# Nanobody edits at a helical face of 4-carboxymuconolactone decarboxylase

The nanobody covered a mostly helical surface on 4-carboxymuconolactone decarboxylase from Pseudomonadota, where small nonpolar side chains lay alongside aromatic and charged ones. All structures and outcomes were computed, by comparing predicted interfaces, and none was measured.

Target sequence: MDRKTRSFLNLAMICALNRPHELKLHIRGAINNGLTKDEIKEVFLQAAVYCGAPAAVDSFRIANEVFAEMEK

Starting nanobody: QVQLVESGGGLVQAGGSLRLSCTASGYPLYKFQVAWYRQAPGKERELVAAIDIDDFEYYADSVKGRFTISRDNTKNTVSLQMDSLKPEDTAVYYCNAGRVYPGSGNHEQFWGQGTQVTVSS

Backbone model:
Amino acid sequence: MDRKTRSFLNLAMICALNRPHELKLHIRGAINNGLTKDEIKEVFLQAAVYCGAPAAVDSFRIANEVFAEMEK
Amino acid sequence: QVQLVESGGGLVQAGGSLRLSCTASGYPLYKFQVAWYRQAPGKERELVAAIDIDDFEYYADSVKGRFTISRDNTKNTVSLQMDSLKPEDTAVYYCNAGRVYPGSGNHEQFWGQGTQVTVSS
Repeated sequence: MDRKTRSFLNLAMICALNRPHELKLHIRGAINNGLTKDEIKEVFLQAAVYCGAPAAVDSFRIANEVFAEMEK
Repeated sequence: QVQLVESGGGLVQAGGSLRLSCTASGYPLYKFQVAWYRQAPGKERELVAAIDIDDFEYYADSVKGRFTISRDNTKNTVSLQMDSLKPEDTAVYYCNAGRVYPGSGNHEQFWGQGTQVTVSS
């Protein structure tokens, strides 16, 4: 399994488990592994359907924080 | 158990507006995140908008700037104002009240029965 595919899976699992500190680290790692912001958001949209909106929305909030931090 | 009833759906011309309401009975909605999902025929259900317990708002990219979610705790209601409607917004809209228990992966959700929105060109 390549690093990009592994990052997709890790983001989905950490989102569903609702672990915000670990999610921040893995979002940064996903960007470093070549995932785009849109690809990361699609993971959380998928989780919203199958796991529920609360974890997914929390994950969007966290992702926006990470994206803003990395742009500075 | 939380029971949710959606209202406000209907037929509207493109460019028009509708206001959906989700009213809960038996339990206060302010204790849940409330989300609107939609599902068009032959498509997967998708998250449209959500309002968290601290009033943080989420909007899908396809509806940003056109849709506004709001909460009225005195009426135990969450509303979705839908402006500048497009035929692509045609779907059954579902209200969802949910919460997740941090770290456990335990998710709790309650669904309304849905309200049809049809946008004609």

Numbering runs sequentially along each chain, without an antibody scheme, and residues belong to the nanobody unless assigned to the target. Each mutant was made from, and compared with, the baseline, meaning the best design up to that point.

## p.Ala50Val, p.Asp54Ser and p.Gly105Ala

The mutant carrying p.Ala50Val, p.Asp54Ser and p.Gly105Ala was predicted to bind much more loosely than the baseline. Asp54 in CDR2 had formed a salt bridge with target Arg61, which serine cannot do. Ala50 had grazed target Val57, and Gly105 target Ala16 and Leu17. No reliable pose emerged to show which edit mattered.

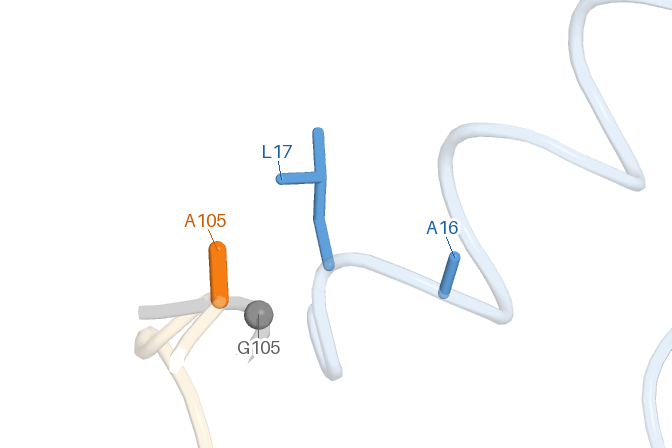
The p.Gly105Ala edit near target Ala16 and Leu17, with the old side chain gray, the new one orange and target residues blue. Only one of the repeated predictions is pictured each time, with dashes for its possible hydrogen bonds; the text follows the consensus of the predictions, so the two can differ.

## p.Phe56Ser, p.Tyr58Ile and p.Val100Ile

With p.Phe56Ser, p.Tyr58Ile and p.Val100Ile, the modelled interaction was severely undermined. In CDR2, Phe56 had rested on target Val57 and Arg61, and Tyr58 on target Val57 and Phe60. Val100 in CDR3 had met target Asn18, Pro54 and Ala55. The mutant could not be placed reliably, perhaps because losing both rings removed too much nonpolar surface.

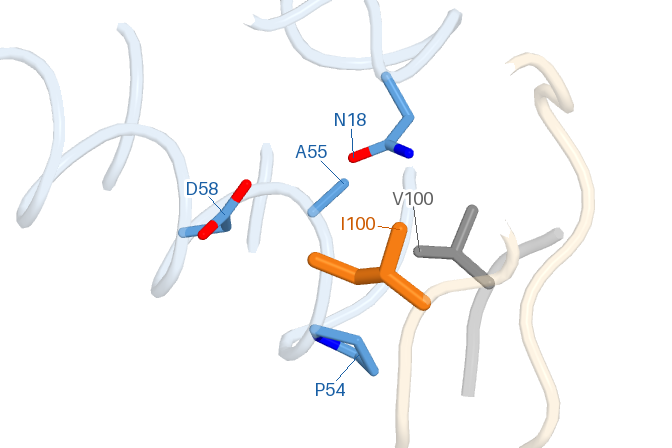
The p.Val100Ile edit beside target Asn18, Pro54, Ala55 and Asp58.

## p.Tyr58Asn, p.Arg99Lys and p.Gly105Leu

For p.Tyr58Asn, p.Arg99Lys and p.Gly105Leu, the computed verdict was worse, and the pose was uncertain. Arg99 and Gly105 had made only glancing contacts, so a plausible cost was putting polar asparagine against target Val57 and Phe60.

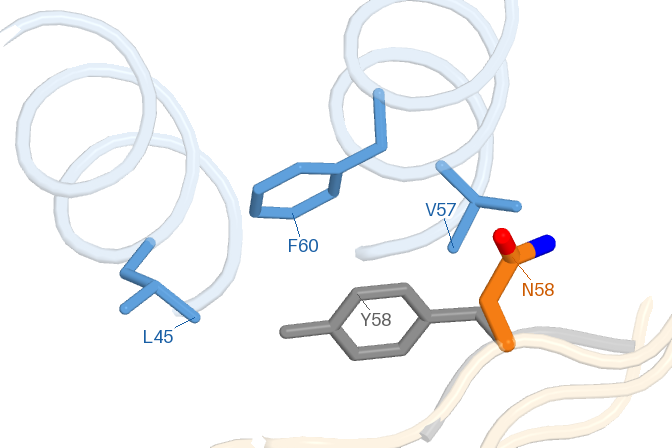
The p.Tyr58Asn edit, overlaid on the baseline pose, with target Leu45, Val57 and Phe60.

## p.Tyr30Ser and p.Gln33Val

The p.Tyr30Ser and p.Gln33Val mutant was a better predicted binder and became the baseline. In CDR1, position 30 made no stable contact before or after. Val33 kept glutamine's contacts with target Pro54 and Val57 and added target Ala53. A small nonpolar side chain probably suited this patch, although neither edit was tested alone.

The gain came even though Asp52 and Asp54 lost their salt bridges to target Arg61, Tyr58 left target Val57, and framework Asp61 approached the like-charged target Asp38.

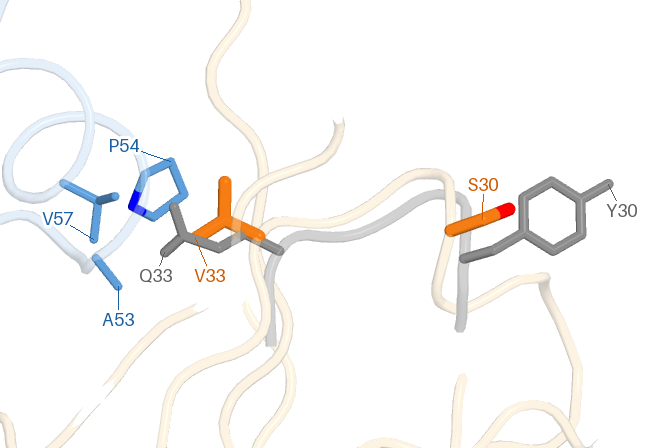
The p.Gln33Val and p.Tyr30Ser edits with target Ala53, Pro54 and Val57.

## p.Phe56Tyr, p.Tyr58Asp and p.Arg99Lys

Combining p.Phe56Tyr, p.Tyr58Asp and p.Arg99Lys gave a far looser binder in the prediction. Tyr56 preserved the ring's packing and added a hydrogen bond to target Asn64, while Lys99, like arginine, only brushed target Pro54. Asp58 lost target Leu45 but stayed against target Phe60, where a charge may have been costly to shield from water.

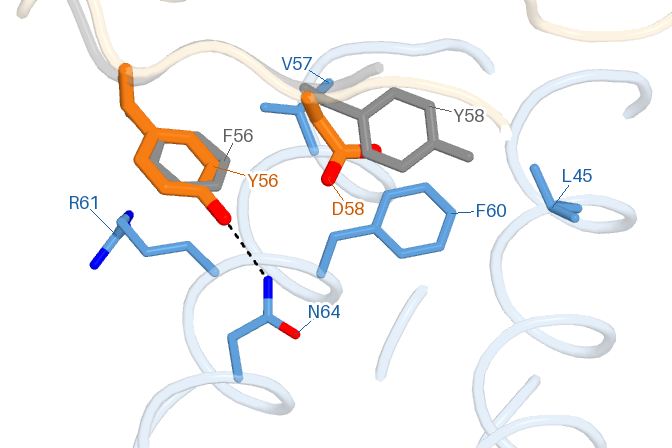
The p.Phe56Tyr and p.Tyr58Asp edits with target Leu45, Val57, Phe60, Arg61 and Asn64.

## p.Asp52Ser, p.Phe56Leu and p.Pro102Leu

After p.Asp52Ser, p.Phe56Leu and p.Pro102Leu, predicted binding was greatly weakened and no dependable pose remained. Asp52 had only skimmed target Val57, and Pro102 target Asn18. Leucine may have replaced Phe56's flat ring poorly, though losing proline could also have loosened CDR3.

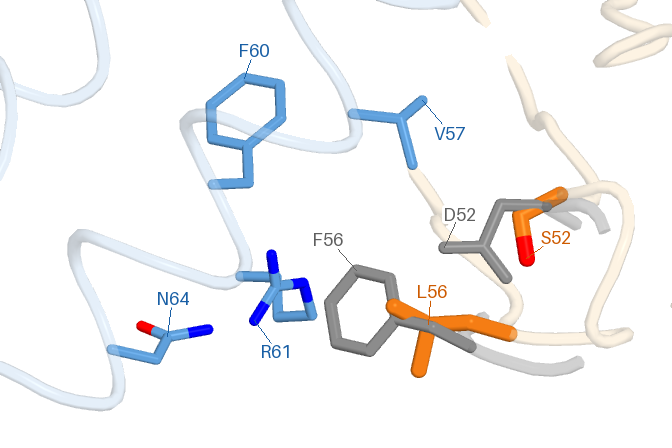
The p.Phe56Leu and p.Asp52Ser edits with target Val57, Phe60, Arg61 and Asn64.

## p.Tyr58Ile and p.Gly103Glu

For p.Tyr58Ile and p.Gly103Glu, the prediction was no real difference, and the baseline was retained. Ile58 exchanged target Leu45 for target Val57 while keeping target Phe60. Glu103 lost glycine's faint contacts with target Leu17 and Arg19.

The pose shifted: Asp52 settled on target Val57 and regained its bridge to target Arg61, and Phe56 reached target Phe60. Meanwhile Val33, Tyr37 and Val100 lost target Val57, Ala53 and Asn18, respectively. Gains and losses may have cancelled.

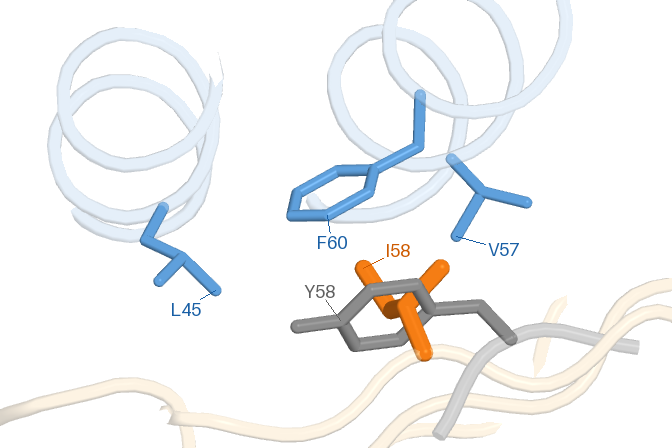
The p.Tyr58Ile edit with target Leu45, Val57 and Phe60.

## p.Val33Ile, p.Tyr58His and p.Asn96Lys

The p.Val33Ile, p.Tyr58His and p.Asn96Lys mutant was a much worse predicted binder, with no trustworthy pose. Val33 had lain against target Ala53, Pro54 and Val57, and Asn96 had just reached target Ala53. Added bulk and charge there, or a more polar ring facing target Phe60, could each have contributed.

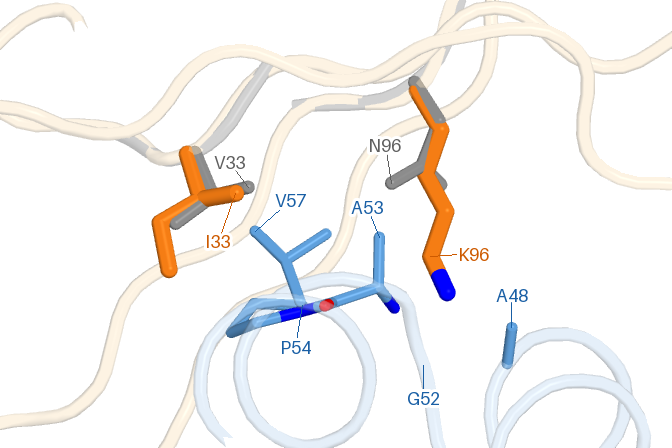
The p.Val33Ile and p.Asn96Lys edits, overlaid on the baseline pose, with target Ala48, Gly52, Ala53, Pro54 and Val57.

## p.Tyr58Ile and p.Gly98Asp

Together, p.Tyr58Ile and p.Gly98Asp produced a tighter predicted binder, which became the baseline. Ile58 left target Leu45 and fitted against target Ala56, Val57 and Phe60, a nonpolar match. In CDR3, Asp98 pressed on target Pro54, which glycine had scarcely reached.

The pose shifted, with the same gains and losses elsewhere as when p.Tyr58Ile accompanied p.Gly103Glu. Isoleucine therefore probably drove the movement, while the improvement may have depended on adding Asp98 or keeping Gly103.

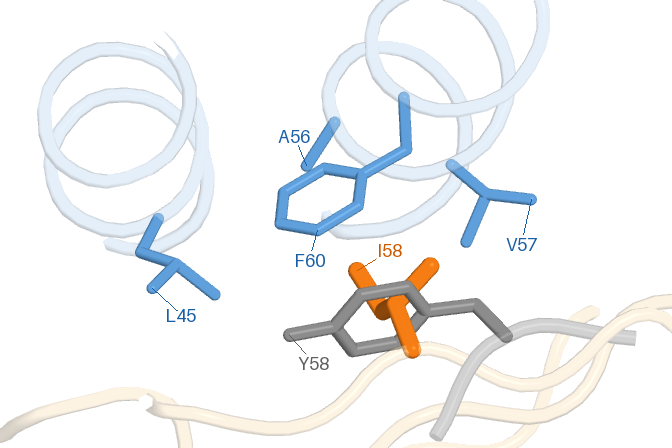
The p.Tyr58Ile edit with target Leu45, Ala56, Val57 and Phe60.

## p.Asp52Trp and p.Ile58Leu

Under p.Asp52Trp and p.Ile58Leu, the computed interaction was badly undermined, leaving the pose unresolved. Tryptophan could not replace Asp52's salt bridge to target Arg61 and may have crowded target Val57. Leucine stayed nonpolar but branched differently, so its share of the loss was unclear.

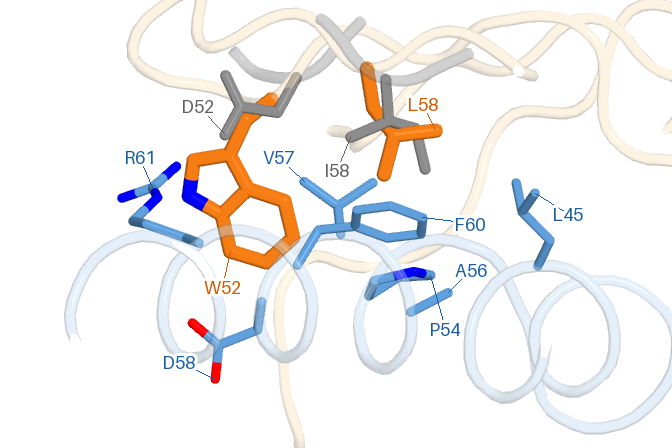
The p.Ile58Leu and p.Asp52Trp edits with target Ala56, Val57, Phe60 and Arg61 among the surrounding residues.

## p.Val33Trp, p.Asp98Asn and p.Val100Thr

The computed verdict on p.Val33Trp, p.Asp98Asn and p.Val100Thr was far worse, with no credible pose. The replaced residues had all leaned on target Pro54. Tryptophan may have been too large there, while asparagine removed a charge and threonine added polarity.

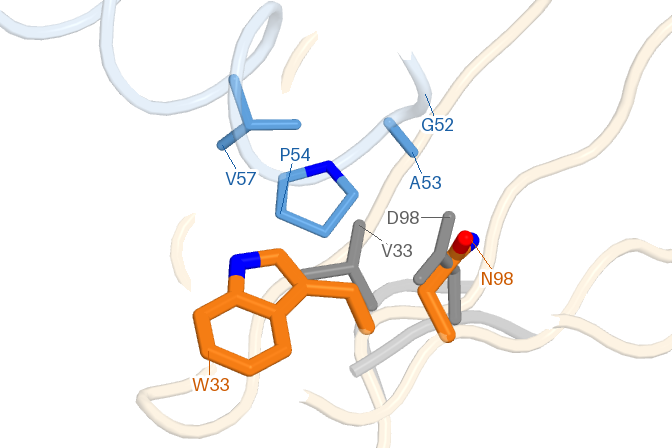
The p.Val33Trp and p.Asp98Asn edits with target Gly52, Ala53, Pro54 and Val57.

## p.Val34Met and p.Asp54Glu

The p.Val34Met and p.Asp54Glu mutant was predicted to bind about as well as the baseline and was not kept. Position 34 made no lasting target contact. The longer Glu54 formed a salt bridge with target Arg61, which aspartate had hardly touched, but this brought no evident benefit.

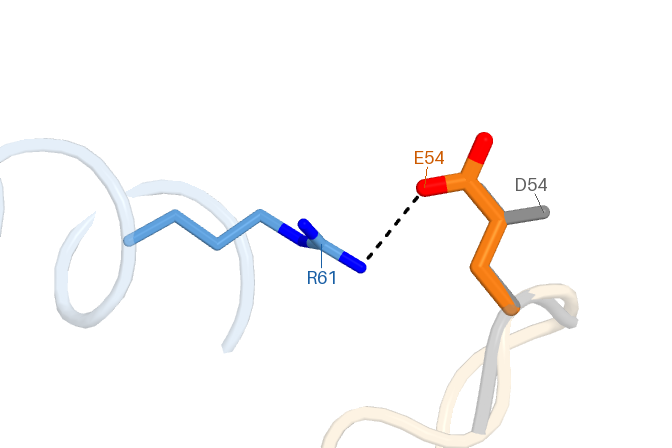
The p.Asp54Glu edit beside target Arg61.

## p.Val33Ile, p.Asp52Asn and p.Asp98His

The mutant with p.Val33Ile, p.Asp52Asn and p.Asp98His was a looser predicted binder. Ile33 kept target Pro54 but lost target Ala53, and His98 remained on target Pro54. Neutral Asn52 still met target Val57 but gave up the bridge to target Arg61. Asp54 formed one instead, apparently without making up for the combined changes.

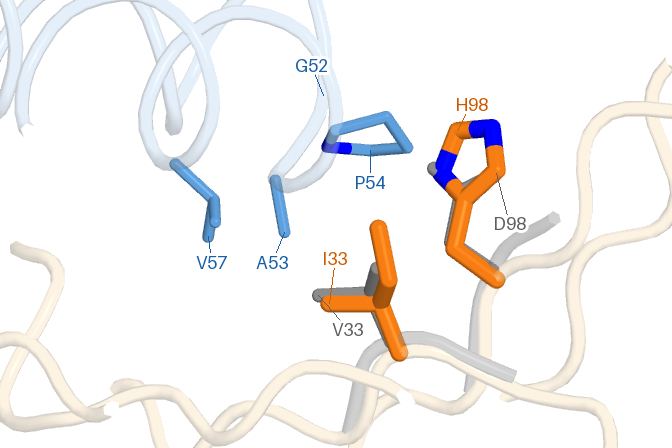
The p.Val33Ile and p.Asp98His edits with target Gly52, Ala53, Pro54 and Val57.

## p.Phe56Thr, p.Tyr59Asp and p.Asp98Phe

With p.Phe56Thr, p.Tyr59Asp and p.Asp98Phe, the modelled interaction was sharply weakened. Thr56 lost the ring's packing against target Val57, Phe60 and Arg61, the likeliest cause. Position 59 stayed marginal to target Leu45 and Phe60. Phe98 added target Gly52 to its contact with target Pro54 without rescuing the mutant.

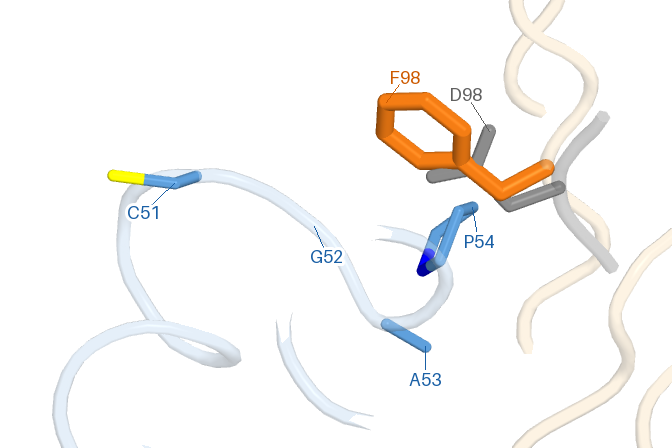
The p.Asp98Phe edit with target Cys51, Gly52, Ala53 and Pro54.

## p.Val34Met, p.Ile53Pro and p.Asp54Glu

For p.Val34Met, p.Ile53Pro and p.Asp54Glu, the prediction was better, and this mutant became the baseline. Contacts did not explain the gain: positions 34 and 53 held no stable ones, and Glu54 only grazed target Arg61. Because the other two edits had been neutral as a pair, Pro53 appeared to make the difference in this background, possibly by stiffening CDR2.

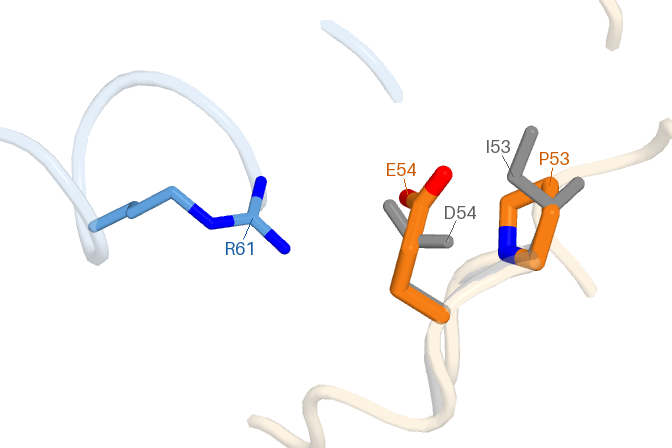
The p.Asp54Glu and p.Ile53Pro edits with target Arg61.

## p.Val33Phe, p.Asp52Ser and p.Tyr59Met

The p.Val33Phe, p.Asp52Ser and p.Tyr59Met mutant was predicted to be a far poorer binder. Phe33 added target Val57 to its contacts, whereas Ser52 withdrew almost entirely from that residue and lost the bridge to target Arg61. Met59 lost a faint contact with target Phe60. The smaller, uncharged residue at 52 or the bulk at 33 may have been responsible.

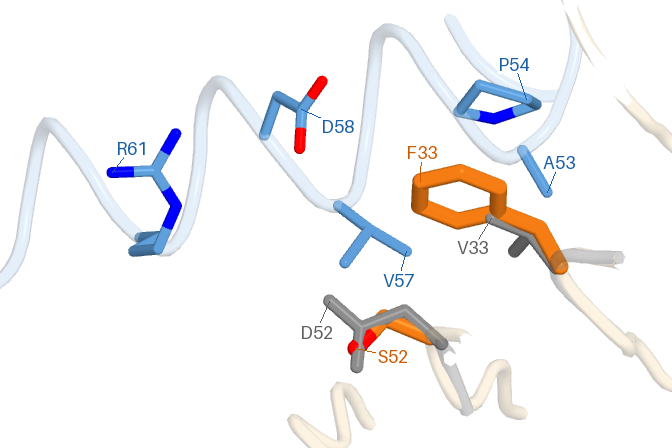
The p.Val33Phe and p.Asp52Ser edits with target Ala53, Pro54, Val57, Asp58 and Arg61.

## p.Asp52Phe and p.Phe56Gln

Introducing p.Asp52Phe and p.Phe56Gln gave a much looser predicted binder that could not be positioned with confidence. Both the acid and the ring that had engaged target Val57 and Arg61 were gone, and an aromatic residue at 52 apparently did not substitute for one at 56.

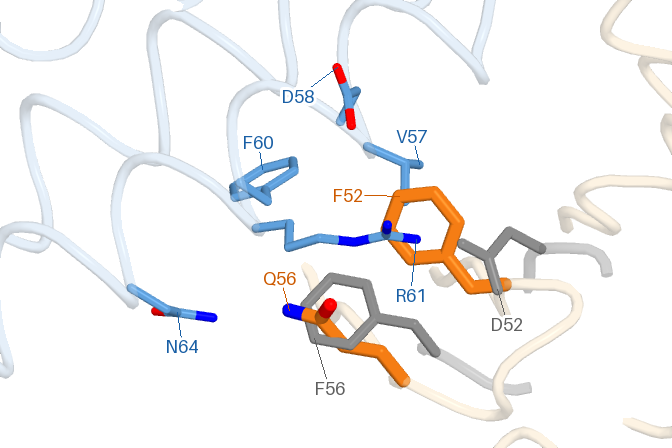
The p.Phe56Gln and p.Asp52Phe edits with target Val57, Asp58, Phe60, Arg61 and Asn64.

## The resulting design

The best design carried p.Tyr30Ser, p.Gln33Val, p.Val34Met, p.Ile53Pro, p.Asp54Glu, p.Tyr58Ile and p.Gly98Asp. It was predicted to bind far better than the starting nanobody, with a confidently modelled interface.

Final nanobody: QVQLVESGGGLVQAGGSLRLSCTASGYPLSKFVMAWYRQAPGKERELVAAIDPEDFEIYADSVKGRFTISRDNTKNTVSLQMDSLKPEDTAVYYCNADRVYPGSGNHEQFWGQGTQVTVSS

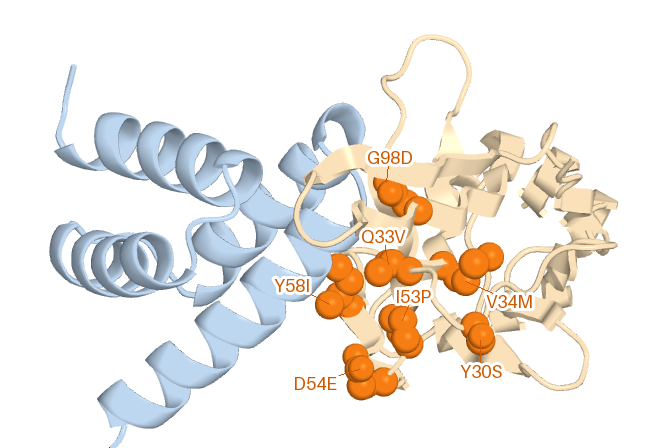
The final complex, with the target pale blue, the nanobody pale orange and side chains differing from the start as orange spheres.

## What the predictions favored

The predictions favored close nonpolar packing on the target helix from Ala53 to Arg61. Compact Val33 covered target Ala53 and Pro54, with Asp98 and Val100 also against that proline. Aromatic Phe56 spanned target Val57, Phe60 and Arg61, and branched Ile58 met target Ala56, Val57 and Phe60. Asp52 supplied a short acid for target Arg61, although extra salt bridges did not reliably help. Pro53 seemed to contribute indirectly.

In the framework, Tyr37 hydrogen-bonded to the backbone of target Ala48 and lay against target Ala48 and Val49, with Leu47 also on that alanine. Neither was varied, nor was Asp61, which remained near the like-charged target Asp38 and Glu42.

The predictions disfavored mutants with residues larger than valine at 33, polar or charged replacements at 58, or any replacement of Asp52 or Phe56. Those edits always came with others, so the warnings are firmer for the combinations than for any single substitution.